# Binding the strand edge and acidic loop of a ParB/Sulfiredoxin domain-containing protein

A tyrosine projects from a helix at this site on the target, a ParB/Sulfiredoxin domain-containing protein. An acidic loop follows the helix, and an open strand edge lies nearby. All effects on binding described here, like the structures, come from a structure prediction model and not from experiment.

Target sequence: MAYQEYGSTFVHDGKVYHLNDFLRRSETLPVKTVPLKDFEWLLAYAVEEDKDRIKRADYSFPLLITEWEGEWVIIDGWHRFLKAHWDGQSALNVKVIPTDWFKGKGRPFKLKGYRNRVT

Starting minibinder, 65 residues: MFVVKKYKSQLHFDIKNEEKGIVVDITASGFKNKEKREKNLEAIKEFLKEDLNFTDEEIEKILNL

Predicted starting complex, target first:
């Protein structure tokens, strides 16, 4: 059975965003190093995670993060974060998404661009 | 066949609906504050219903409402 992949989405402040657009726009953003301890609060939400997906993760690719209410939140790279933590790394390589990227509508009207075909 | 793969993290849903032929991966912010978490859950519900044509019953199963 062929699946129509809709793609990855990020939900932030009550709005839905297409992750591929953020990935494309983030190509010009600098890579920064952020202490892993600043993300440890997120471990309380890492319940019953997929161990195989964590093992396949490659944290040499920078995560996408943004600031939300004084904390770092992960937009992309959840499994890379988990792997780095279990490997005992002290820091993550990240790209920081400016908060003004979340201004405006977020979810365009009935997006066709969210769908990918699998065939 | 309707199949939902859901990571137990409140931040991440990997949804597969074979009847609709759809695969979607959703990540959300706002974990610490119930009010903000609920705001994000409403946005996810609208997305599933409006953009992906899930029924209210299907959405309740996905979100454990």

Initially, binder S9 and F31 rest against that tyrosine, target Y45. The binder's second strand pairs with target Q4 through V11, and its helix covers target V11 and V16. Each trial mutates the template, meaning the best design so far, and mutations carry forward only where stated.

## The binder's helix and loops

Trial 1 introduces K36R and E42N, and predicted affinity is essentially unchanged. On the binder helix, arginine reproduces the lysine's packing against target W68 and salt bridge to E69. Binder position 42 makes no lasting contact in either form.

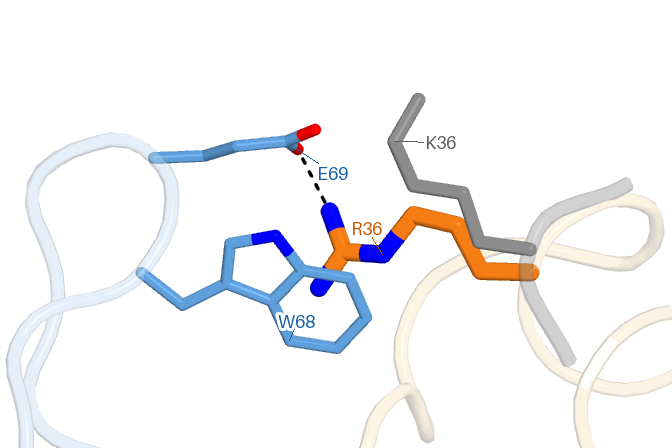
K36R beside target W68 and E69, with the old side chain gray, the new one orange and target residues blue. In every panel, a dashed line is a polar contact in that particular model; the text follows the consensus of the predictions, so the two can differ.

Trial 2 combines Y7F, I22M and F31H, is predicted to bind far better, and becomes the template. Binder F7 settles against target D50, and M22 against target Y6. Position 31 leaves target W41, L42 and Y45 for W68 and E71, hydrogen bonding to the W68 backbone. Binder K8 and S9 also gain backbone pairing with target E48 and V47. This pairing may underlie the gain, but no single mutation can be credited.

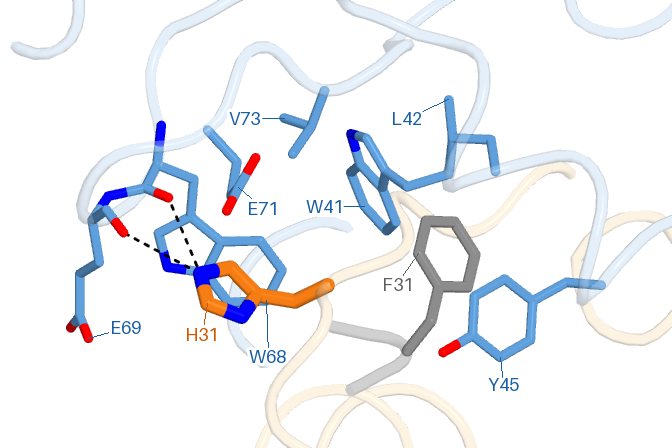
F31H among target W41, L42, Y45, W68 and E71.

With Q10P and L11Y in trial 3, predicted affinity decreases sharply. Binder Q10 originally bonds to the target Y45 backbone, while L11 lies against target Y45 and W78. Neither replacement holds a contact, and the neighboring loop pairing disappears. Proline lacks an amide hydrogen and tyrosine is bulkier than leucine, so either could dislodge the loop.

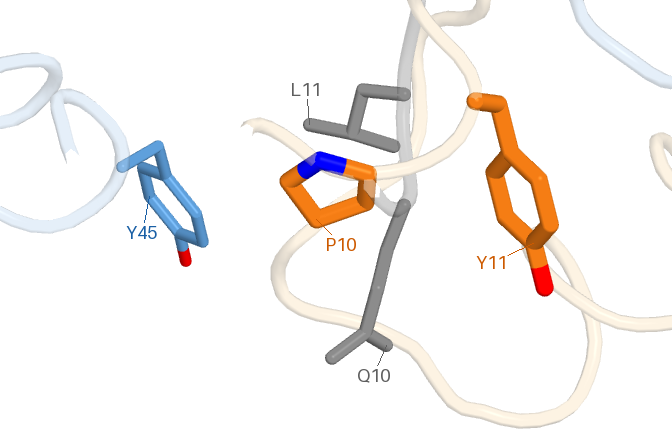
Q10P and L11Y near target Y45, with the old binder overlaid on the new pose.

Trial 4, K8S with V24A, is computed to be unfavorable. Serine still hydrogen bonds to the backbone of target V47 and E48 but cannot replace the salt bridge to E48. Alanine only grazes target Y6, where valine packs, and binder K16 and E18 release target Y3.

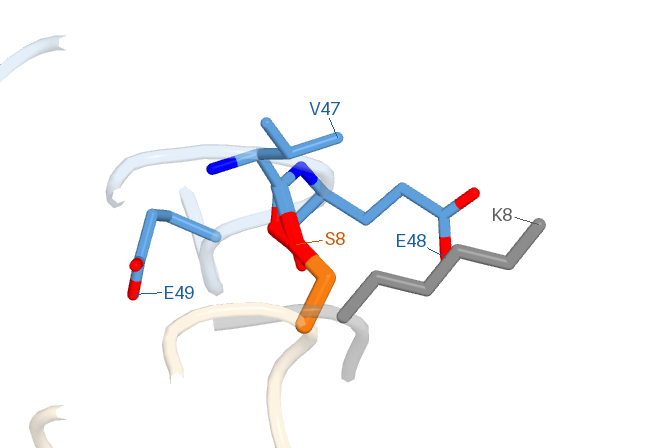
K8S beside target V47, E48 and E49.

F7Y, K8D and K36R, in trial 5, are together expected to hurt. Binder R36 preserves the lysine's contacts, but position 7 loses target D50, position 8 loses target V47 and E48, and the loop's backbone pairing breaks. Aspartate is plausibly repelled by this acidic stretch.

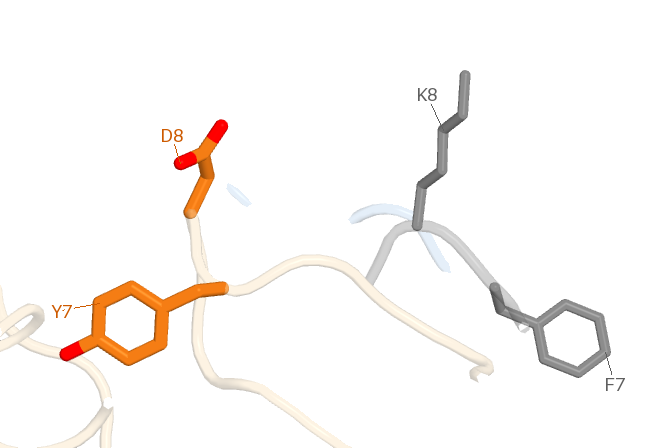
F7Y and K8D, with the old binder overlaid on the new pose.

Trial 6 makes E18W, A43S and I44W and is predicted to bind far worse. The original residues touch target Y3, G14 and V11, respectively. The mutant cannot be placed reliably, so there are no new contacts to interpret, and crowding by tryptophan is only a conjecture.

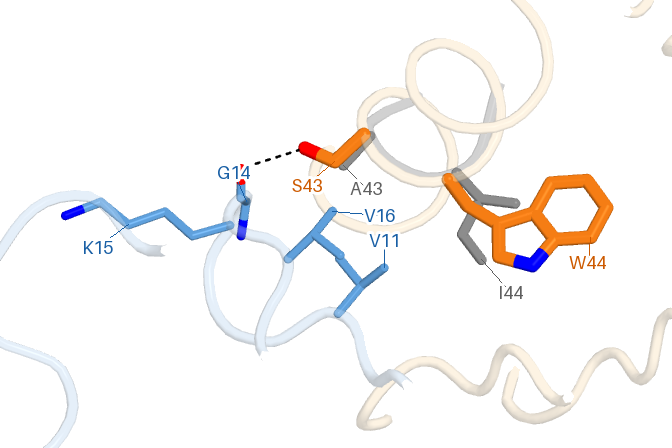
A43S and I44W near target V11, G14, K15 and V16.

In trial 7, K8D and Q10P are computed to be unfavorable. Binder P10 still touches target Y45 but lacks the backbone hydrogen bond. At position 8, the salt bridge to target E48 gives way to a like charge near target D50. Both changes probably loosen the binder loop.

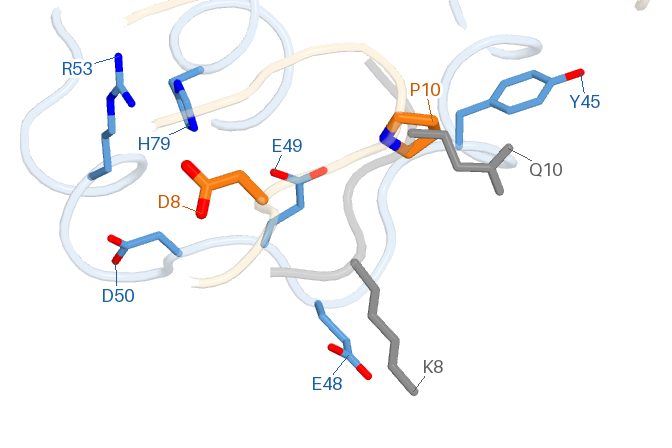
K8D and Q10P near target Y45, E48 and D50, with the old binder overlaid on the new pose.

## The face of the target sheet

Trial 8 pairs I44T with F47I, and predicted affinity decreases greatly. Threonine scarcely reaches target V11, which binder I44 covers. Isoleucine at 47 keeps target V16 but gives up T9 and F109. The smaller side chains appear to leave the binder helix poorly packed against the sheet.

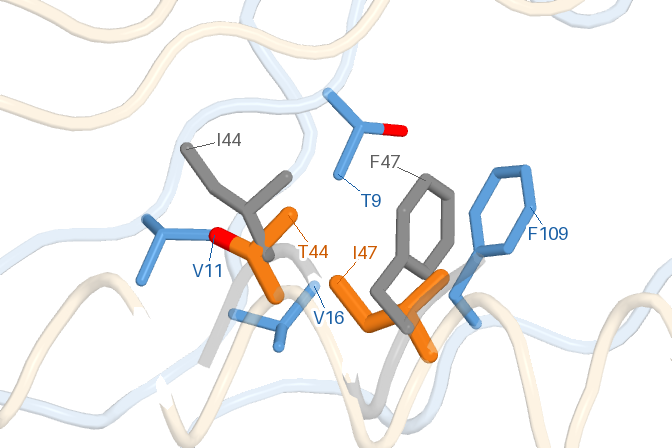
I44T and F47I with target T9, V11, V16 and F109.

Trial 9 pairs K36R with F47Y, and predicted affinity increases, so both enter the template. Binder Y47 retains target T9 and V16 and meets R107 in place of F109. A ring with a polar tip may suit this partly charged surface. Binder R36 keeps the salt bridge to target E69, and the H31 backbone gains a hydrogen bond to target Y45. Neither mutation is tested alone.

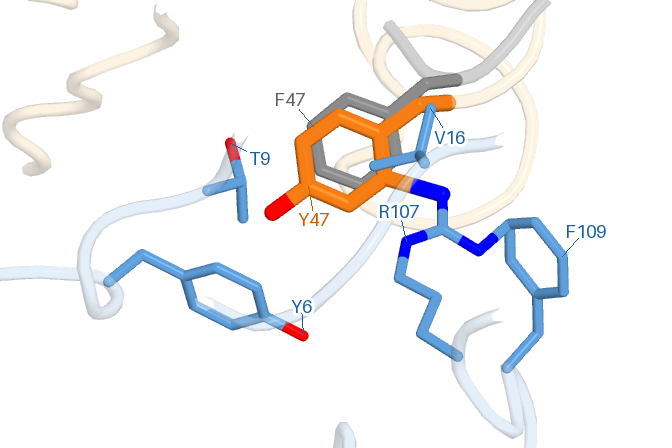
F47Y among target Y6, T9, V16, R107 and F109.

## The acidic loop and the strand edge

The mutations of trial 10, F7N, E18N and R37V, are expected to hurt. Binder N7 loses the ring's packing on target E49 and D50, and N18 lets go of target Y3. Binder V37 still touches target Y45 but cannot supply arginine's hydrogen bond. Any of these losses could contribute.

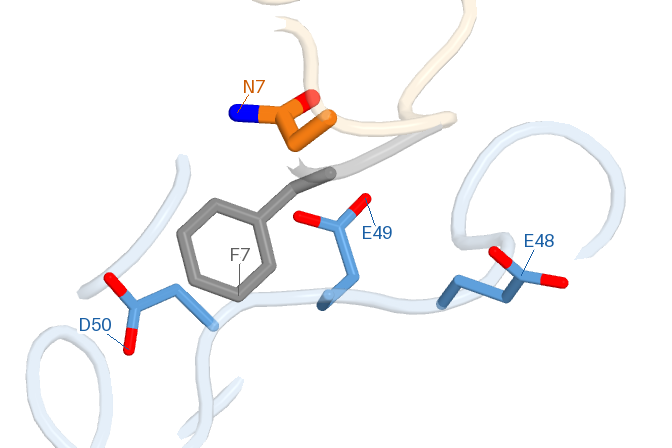
F7N beside target E48, E49 and D50.

Carrying F7Y, E19M and N40A, trial 11 is predicted to bind much worse. Alanine removes the hydrogen bonds from binder N40 to the backbone of target D13 and G14, along with most packing on target V11. Binder Y7 slips off target E49 and D50, while position 19 remains unengaged. The cost may thus arise in both helix and loop.

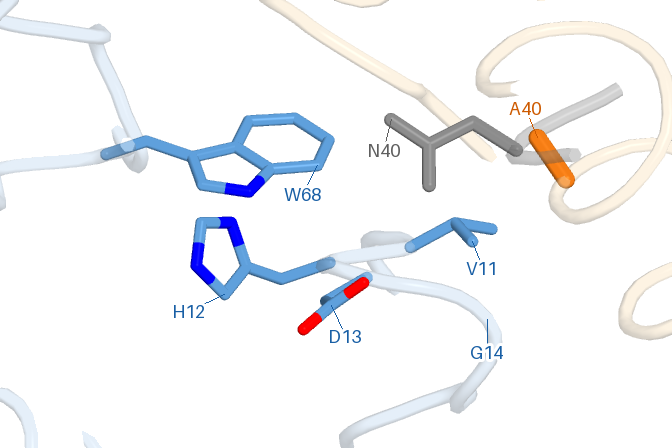
N40A near target V11, D13 and G14.

Trial 12, L11N with T27K, is computed to be strongly unfavorable. Asparagine largely forfeits leucine's packing on target Y45 and W78, and the binder loop loses backbone bonds. Binder K27 maintains strand pairing and forms a salt bridge to target D76, but also approaches the positive target R53. The new bridge apparently cannot offset these costs.

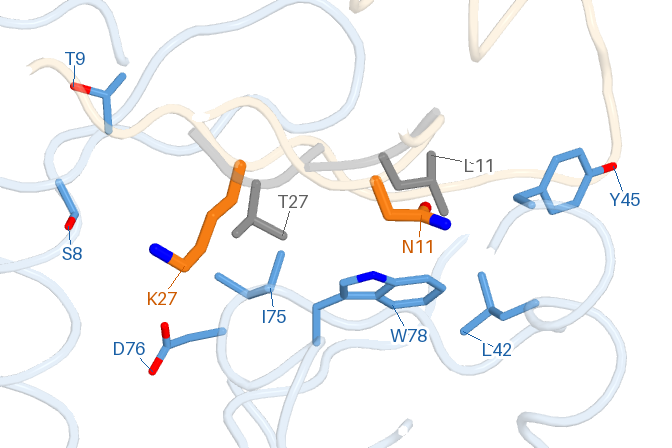
L11N and T27K with target Y45, D76 and W78.

After H12R and E38Q in trial 13, predicted affinity decreases steeply. Binder position 38 has no stable contact before or after. Binder R12 lies against target W78 and H79, as the histidine does, but brings positive charge near target R53. Repulsion there may explain why binder F7, K8 and S9 lose contacts with the acidic loop.

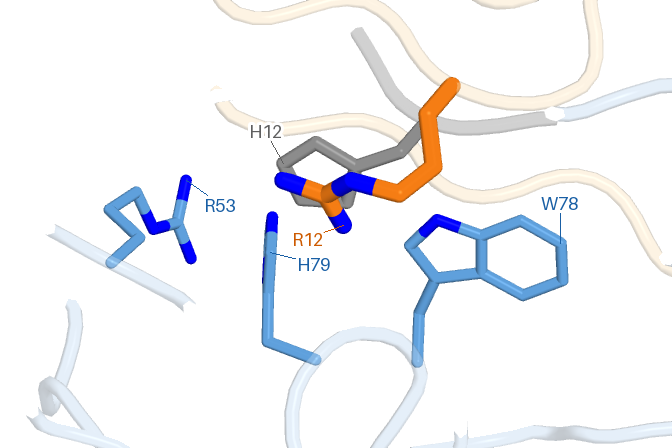
Binder H12R beside target R53, W78 and H79.

Trial 14 combines H12R, T27K and E42N, which are expected to hurt considerably. Binder R12 and K27 both sit near target R53, and packing from position 12 onto target W78 and H79 is lost. Binder position 42 stays off the interface. Again, a salt bridge to target D76 seems insufficient compensation.

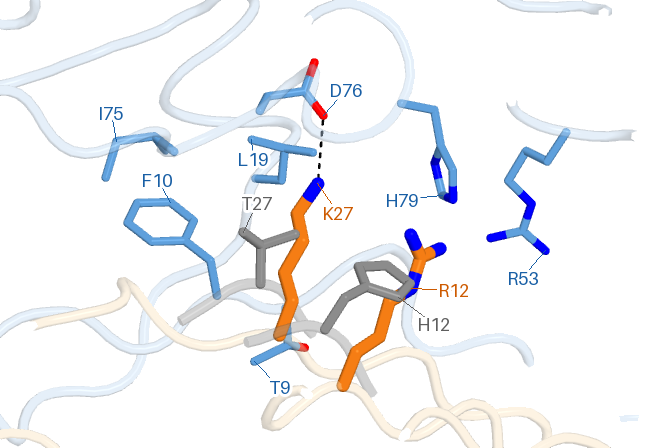
Binder H12R and T27K with target F10, R53, D76 and H79.

With S29P and N40A, trial 15 is predicted to bind far worse. Binder S29 hydrogen bonds to the target V11 backbone and to target H12, whereas proline, lacking both hydroxyl and amide hydrogen, only brushes the site. Alanine drops the bonds to target D13 and G14. The binder shifts, plausibly because adjacent anchors vanish together.

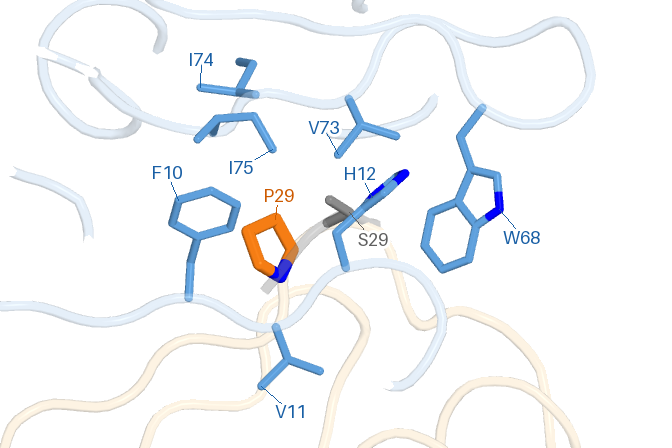
S29P among target F10, V11, H12, W68 and V73.

Trial 16 introduces M22I, L52V and L65N and is computed to be roughly neutral. Binder I22 rests on target Y6, whereas methionine only skims target Y3 and Q4. Binder V52 retains leucine's contact with target Y6, and position 65 stays free. These positions appear tolerant of such changes.

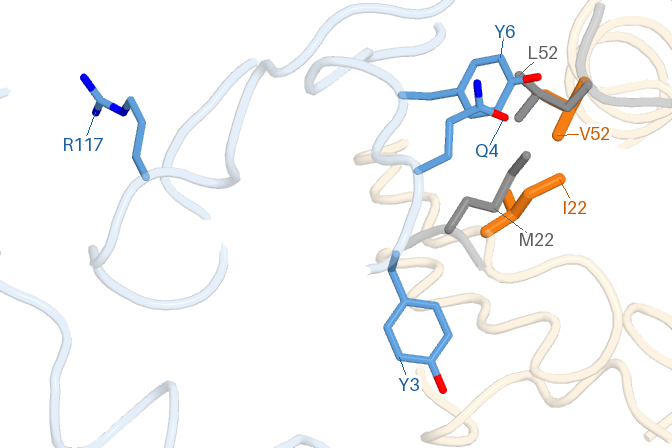
M22I and L52V near target Y3, Q4 and Y6.

## The whole interface

The best design comes from trial 9. It carries Y7F, I22M, F31H, K36R and F47Y and is predicted to bind far better than the start.

Final sequence: MFVVKKFKSQLHFDIKNEEKGMVVDITASGHKNKERREKNLEAIKEYLKEDLNFTDEEIEKILNL

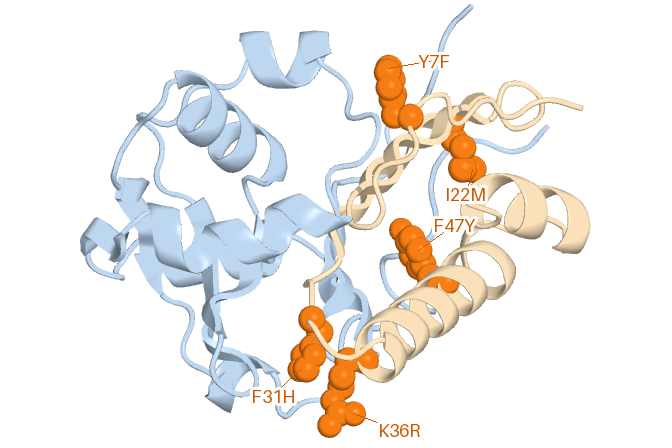
The final complex, with the target pale blue, the binder pale orange and side chains that differ from the start as orange spheres.

The predictions favor a binder that pairs its backbone with the target in two places: residues 21 to 29 along the strand edge, and residues 8 to 10 along target Y45 to E48. Side-chain preferences are inferences, because the mutations come in groups. In and beside the binder loop, the favored designs have phenylalanine at 7, lysine at 8 near target E48, glutamine at 10, leucine at 11 against target Y45 and W78, and histidine at 12. Further along, they have serine at 29 and asparagine at 40 to bond with the target backbone, histidine at 31 against target W68, and either lysine or arginine at 36 for target E69. Isoleucine at 44 and an aromatic ring at 47, tyrosine in the best design, cover the sheet.

The predictions disfavor proline at binder positions 10 and 29, negative charge at 8, and positive charge at 12 or 27 near target R53. They also disfavor designs with more polar replacements at 7 or 11, alanine at 40, smaller side chains at 44 and 47, or tryptophan at 44.